Biochemist: The target is sirohydrochlorin ferrochelatase from Thermoactinomycetaceae: MKKRGVLVIAHGSSKKDWVKLVDQAMGQVQFDGPLVTSFLEMVEGRTILDGIQALESQGVQEMFVVPLFVSSGSTHIEEISYLLGLEENPTIEIDEQPFPIQAKLHLCSAMDDHPLINQIVIERTRELSTHPETEILLLVGHGSDLPGFQEKWEQGMANLALRTQQELGLSAASFATMHPDNLNRRVKDLSLKHRVLVLPLFLSEGYFTRKVIPSRLEGLEYVYTGKTFLPHTLIPRWVESVLQEKVDQLLKAPLV

The starting binder is: MSFIERLYEQLEEIAKRDAKSGDPEKFLEEIKEVIEKIGLKNAELQKEFYDIALYLAKKYFPDDEEIIDDIMELVFFVLDENRVVKGR

The predicted pose of the binder on its target:
């Protein structure tokens, strides 16, 4: 049995509190083996390659790679897949060479509409709701204008909205995005007749949740706290779930 | 004068003006408009824009603890939407 480890990949931030929130959540992950959190940007000494090297120096021969990303529609997922040697023909241009990696890698799923992520959305929505039967939920994410990536964003958000509506008995639920930029128009139309609950689909608080979303909704009536997925005890549980799903998938594959 | 030198001068003029008025949020809005107008079409230009914006933010807004992350999020969001698809 090859020694197994976990490589968590997050976007990164220059703010220590952002990195600390991620590290605290990953510290709650239960896994029999080493787990290293790495970042695309801004965290010196903790790049993806640094994380791979740290795991390999501990004798790890097989790695589960967990992208700590809200949507599979992020172009960063395709970029990560290419740099890890898991995708040979990305649809986007990538100006780097794949990393030198000895271990076998398995890419786990992004968050998307995973049941545990939906539970977070339900809890965050319940915190905003007072009379659900007369309220409309509007989930807000980055989205994408790129074909293929746009559909992945929209499918995940649509599923989260529908399941949350059904669980809470909301009048309706839908989504808006930064791309295409439709947030102002959708809240403006919906708020004419309904109390609109606006919930950001973001991993952690930042520029978009603090500044962009409120700015685009200036002068409109809506309910918004800016609360994001982190901190939440279900984030480490989600990591454990996608790890187990990948393990189960490998047990079903033919032995070579 | 190269395109990158002209970009630097344009962004620095914006940064100077917005720092004089004490308005880092306006700086972020104006660099977003610059990105959208010029279209950062390749990884090299994207990196150069990012490096310039961060340098100017540190130079003209040194006491704003959030501006570095705000620039990072803004630039990556815009660049994610302007990724170059192979063969185009």

Structural biologist: None of these binders has been made or tested; structures and binding effects alike are predictions.

Biochemist: Does K32L/F77M improve binding?

Structural biologist: No, predicted binding is worse. Binder F77, on helix 4, rests against target H142, M178, H179 and F208, while K32, on helix 2, has no steady partner. The mutant cannot be placed reliably. Methionine may fill that site less well than a flat ring, but either mutation could be responsible.

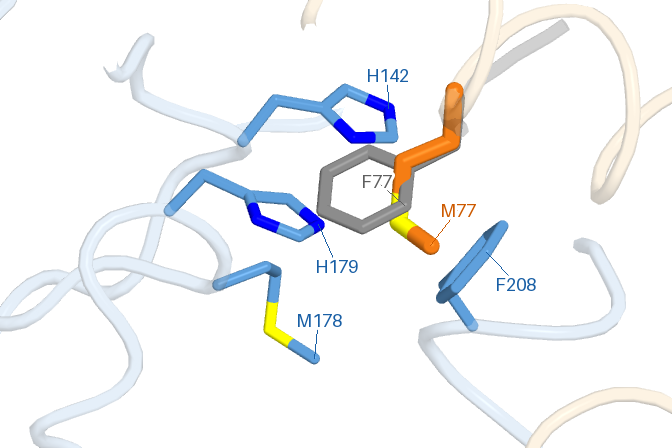
F77M beside target H142, M178, H179 and F208, with the old side chain gray, the new one orange and target residues blue. These views use one predicted model apiece and draw its polar contacts as dashes; only those that persist from model to model count as bonds in the text.

Biochemist: Is L28I a stronger binder, a weaker one, or unchanged?

Structural biologist: About unchanged, by prediction. Either hydrophobic side chain reaches target Y207 from helix 2, so branching seems unimportant here. The working design keeps L28.

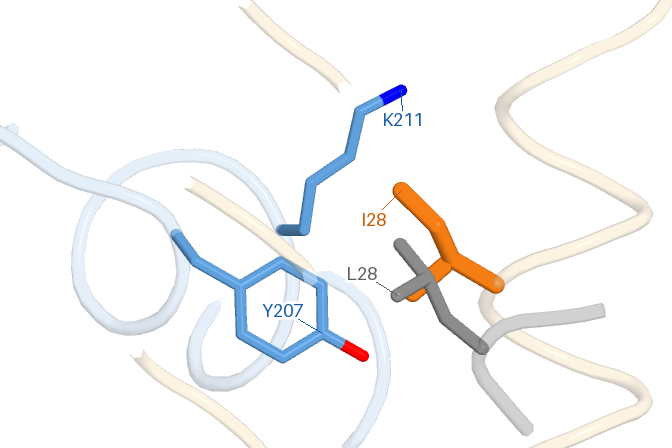
L28I with target Y207 and K211.

Biochemist: Which way does binding move with D70M?

Structural biologist: Neither way, in the model. Methionine on helix 4 keeps aspartate's contact with target Y207 but loses its salt bridges to R210 and K211. New contacts elsewhere, including binder A43 with target E93, may compensate. D70 stays.

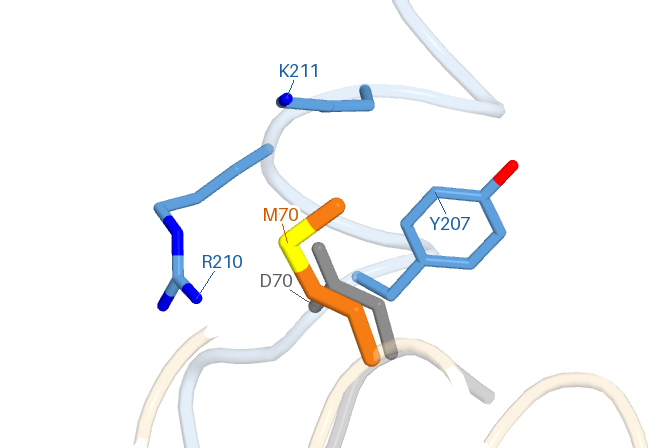
D70M with target Y207, R210 and K211.

Biochemist: Would F77W/E81Y hurt binding?

Structural biologist: Yes, it's predicted to hurt. Binder F77 and E81 both touch target H179, and E81 hydrogen-bonds to the target's D145 backbone. Two larger side chains might crowd this patch, but the mutant's pose is uncertain and their effects cannot be separated.

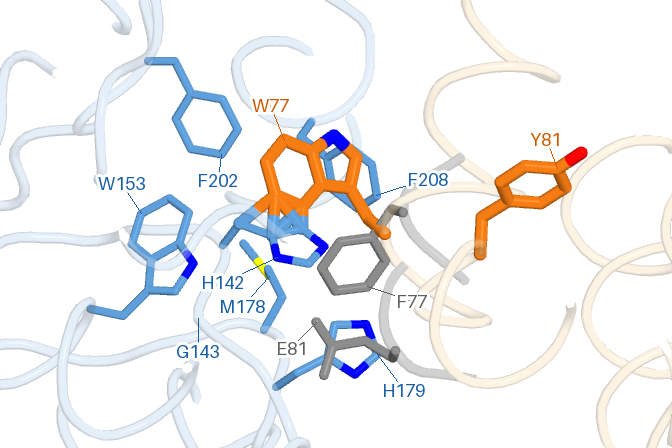
F77W/E81Y with target residues including H142, M178, H179 and F208.

Biochemist: Does V85S improve binding?

Structural biologist: No, it's expected to weaken it. V85, in the binder's terminal loop, only grazes target T91 and I92, and the mutant has no dependable pose. The contacts explain little, though branched valine may help keep the loop extended.

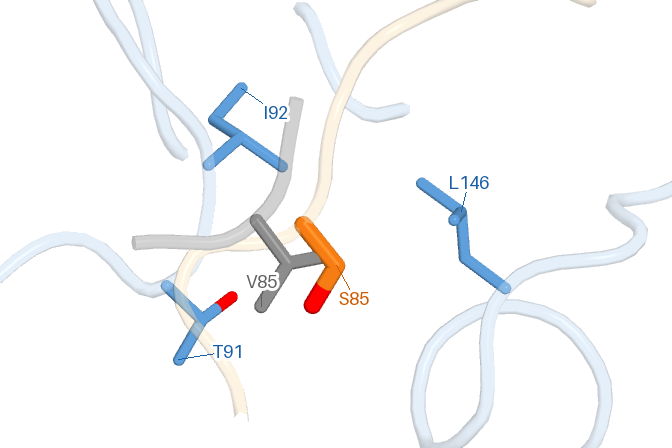
V85S with target T91, I92 and L146.

Biochemist: How would you class K32R/K86H: stronger, weaker or unchanged?

Structural biologist: Weaker, by prediction. Binder K86 lies along target residues P90 to E93, pairing backbones with T91, whereas K32 has no lasting contact. Histidine may follow that loop less easily than flexible lysine, but the mutant's placement is unclear and neither mutation is isolated.

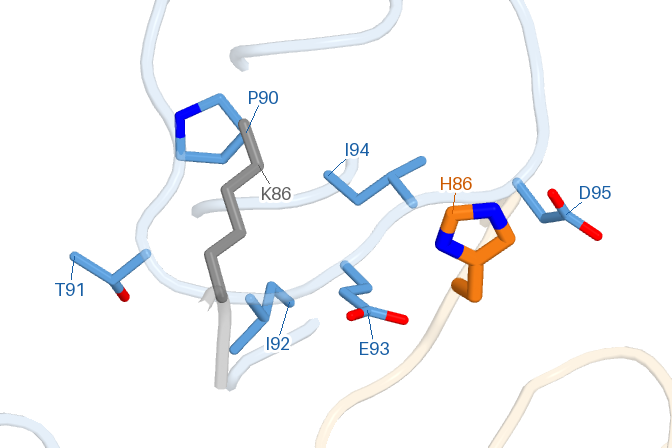
K86H laid onto the earlier design's pose, with target P90 through D95.

Biochemist: In which direction does L74G take binding?

Structural biologist: Sharply downward, in the model. Binder L74 leans against target Y207, and the mutant finds no convincing pose. Glycine removes that hydrophobic side chain and probably destabilizes helix 4 too.

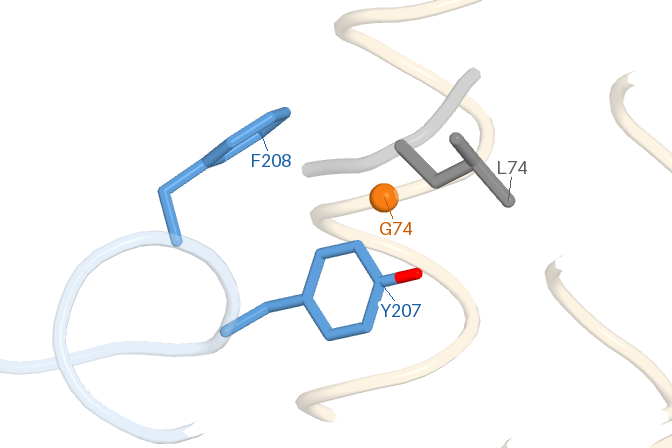
L74G laid onto the earlier design's pose, with target Y207 and F208.

Biochemist: Would E73I/K86I hurt how the binder sticks?

Structural biologist: Yes, it's predicted to hurt badly. Binder E73 hydrogen-bonds to the backbone of target Y207, which isoleucine's side chain cannot do, and K86I may disturb the pairing with target T91. With both changed and no reliable pose, the blame cannot be divided.

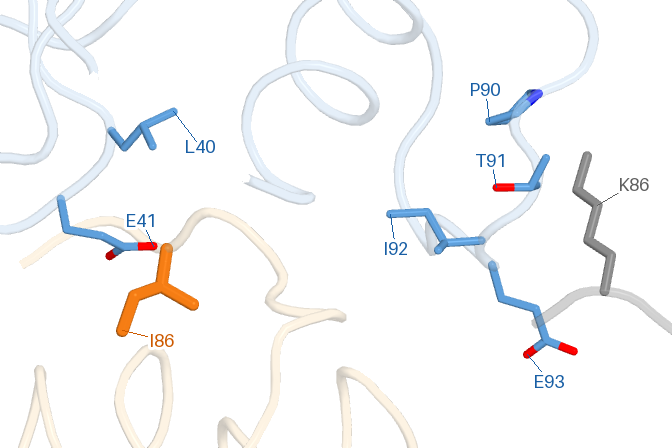
K86I laid onto the earlier design's pose, with target residues including P90, T91, I92 and E93.

Biochemist: Does A43R/M72Q improve binding?

Structural biologist: No, it's modelled as roughly neutral. On helix 3, arginine only brushes target D95, which alanine sits against. On helix 4, glutamine keeps methionine's contact with target M42 and adds a hydrogen bond to S14. The effects may be small or may cancel, and neither mutation is kept.

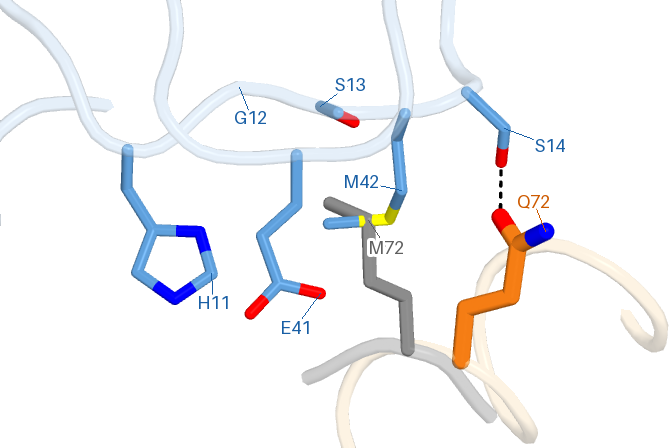
M72Q with target residues including S14 and M42.

Biochemist: Where does R83Q fall: stronger, weaker or unchanged?

Structural biologist: Weaker, the prediction says. From the binder's terminal loop, R83 hydrogen-bonds to target T75 and H76 and forms a salt bridge with E79. Shorter, neutral glutamine cannot supply that bridge, a plausible cause, although its pose is unresolved.

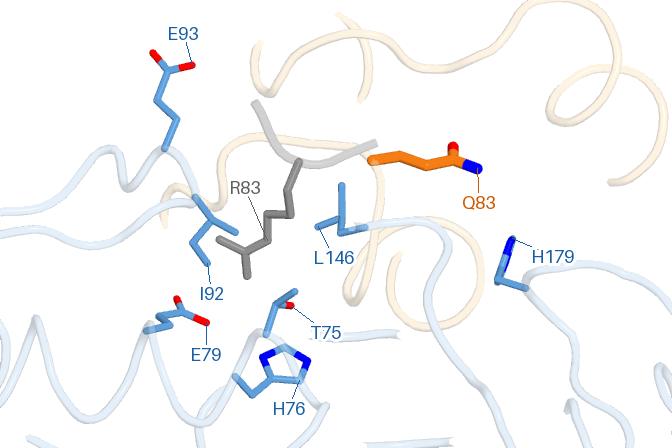
R83Q with target residues including T75, H76, E79 and I92.

Biochemist: Which way does binding go with E81N?

Structural biologist: Strongly upward, by prediction. Binder E81 holds a negative charge beside the target's negative D145. Asparagine keeps the hydrogen bond to that residue's backbone and adds bonds to its side chain and to target H179. Trading repulsion for hydrogen bonding probably explains the gain. Elsewhere, binder I14 and D18 now reach target Y207 and K211, respectively. This mutant replaces the start as the working design.

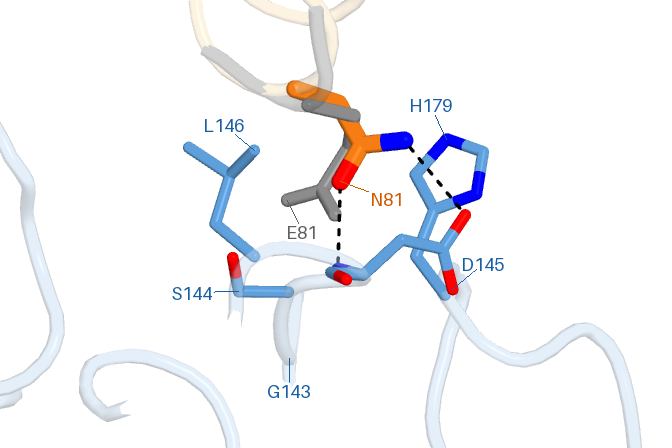
E81N with target G143 through L146 and H179.

Biochemist: Would D69Q hurt binding?

Structural biologist: Yes, the predicted loss is large. Yet glutamine on helix 4 keeps aspartate's hydrogen bonds to target S13 and S14 and its contact with K15, so the local contacts don't explain it. Binder I14 and D18 lose their new partners, perhaps because the longer side chain shifts the binder.

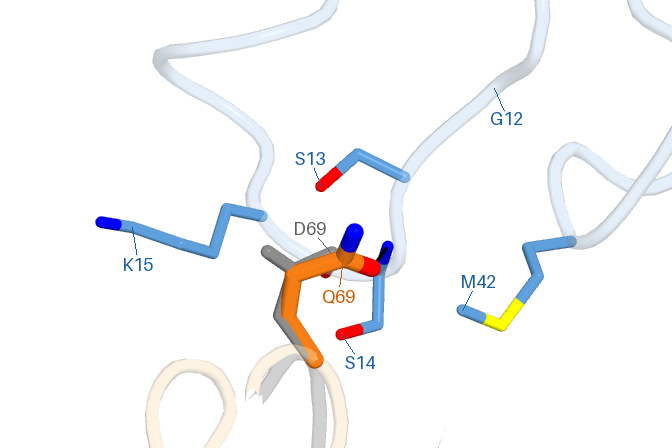
D69Q with target G12 through K15 and M42.

Biochemist: Does E65V/I68T improve binding?

Structural biologist: No, computed binding is far worse. Binder E65 and I68 meet the target's S14–K15 loop, and neither replacement holds steady contact. Binder I14 and D18 again disengage. Valine and threonine are both relatively poor helix formers, so either might unsettle this end of helix 4.

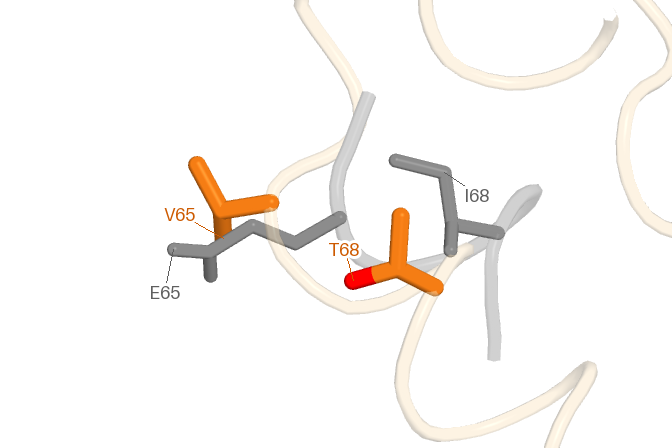
E65V/I68T with the old binder laid onto the new pose and no target residue near enough to draw.

Biochemist: Is I68H/R83Y stronger, weaker or unchanged?

Structural biologist: Weaker, in the model. Binder H68 loses isoleucine's contact with target S14. Y83 still lies against target T75 and I92, but without arginine's hydrogen bond to T75 or salt bridge to E79. As with R83Q, the missing charge may matter, though I68H could contribute.

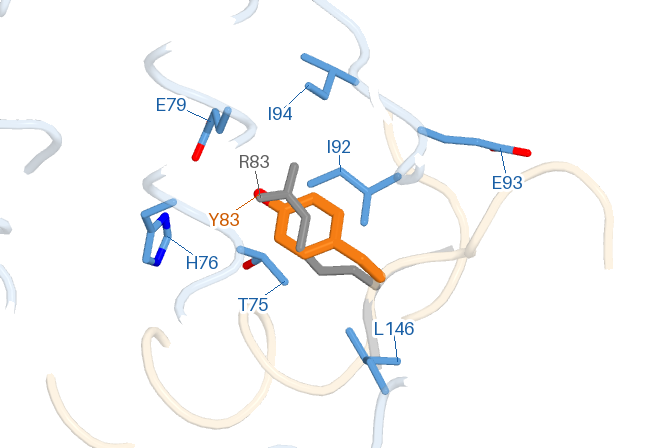
R83Y with target residues including T75, E79 and I92.

Biochemist: What direction does binding take with V84W?

Structural biologist: Downward, by prediction. Both loop residues touch target E93 and pair with its backbone, so there is no obvious local cause. The bulky ring may act indirectly, since hydrogen bonds from binder A43 to target E93 and binder D80 to target H76 disappear.

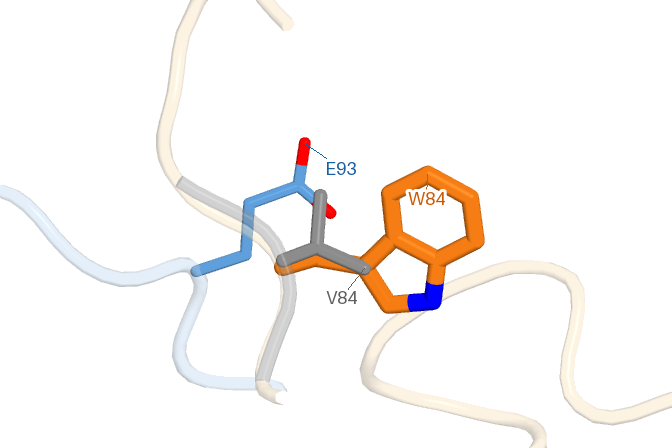
V84W with target E93.

Biochemist: Would I14L/Y50K hurt binding?

Structural biologist: No, it's actually predicted to help. On helix 1, leucine preserves isoleucine's contact with target Y207. On helix 3, lysine makes a salt bridge with target E41, which tyrosine merely touches. Binder R17 also gains a hydrogen bond to target Y207. The charge pairing is a plausible reason, but neither mutation is seen alone. Both enter the working design.

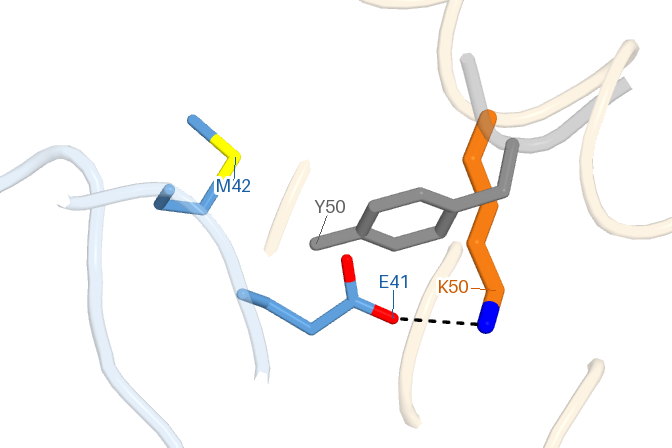
Y50K with target E41 and M42.

Biochemist: Does Y55F/N81Q improve binding?

Structural biologist: No, predicted binding is about the same. Binder position 55, on helix 3, has no steady target contact either way. Q81 exchanges asparagine's hydrogen bonds to target D145 and H179 for one to the G143 backbone, while still touching H179. That suggests shedding glutamate's charge matters more than the exact bonds. Neither mutation is kept.

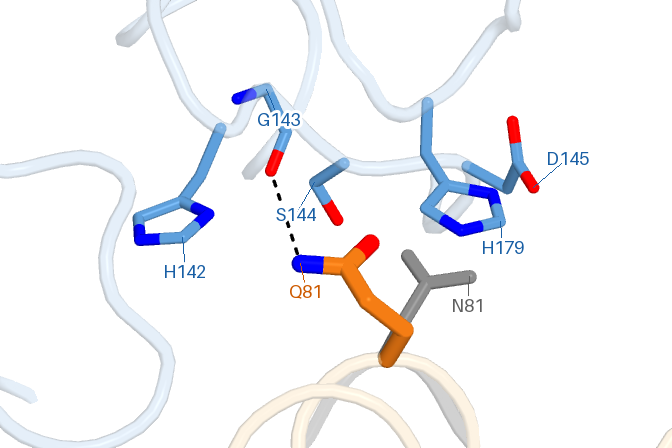
N81Q with target H142 through D145 and H179.

Biochemist: Which design is best overall?

Structural biologist: The one carrying I14L/Y50K/E81N, predicted to bind far better than the start, with a confidently modelled interface: MSFIERLYEQLEELAKRDAKSGDPEKFLEEIKEVIEKIGLKNAELQKEFKDIALYLAKKYFPDDEEIIDDIMELVFFVLDNNRVVKGR

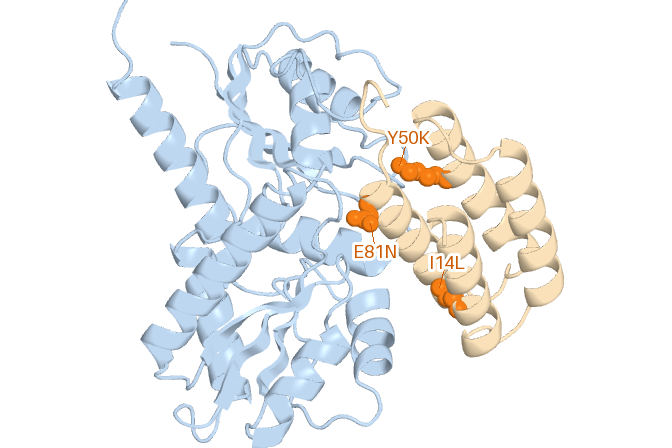
The final complex, with the target pale blue, the binder pale orange and the side chains changed by I14L/Y50K/E81N as orange spheres.

Biochemist: What does this target want from a binder?

Structural biologist: The predictions favor an interface built on binder helix 4, with phenylalanine at 77 against target H142, M178, H179 and F208, leucine at 74 against target Y207, and glutamate at 73 bonding to the backbone there. Position 81 does best as a neutral amide beside target D145, and aspartate at 69 suits the target's S14 loop.

Around that helix, they favor positive side chains facing acids: binder R83 at target E79 and, less certainly, binder K50 at target E41. The binder's V84–K86 stretch pairs backbones with target T91 and E93. Binder positions 28 and 70 tolerate the replacements tried, as do 43 and 72 together.

They argue against an acid at binder position 81, glycine at 74, glutamine at 69, losing arginine at 83, tryptophan at 84 and serine at 85. Changes at 65, 68, 73, 77 and 86 also look risky, though that evidence comes only from double mutants.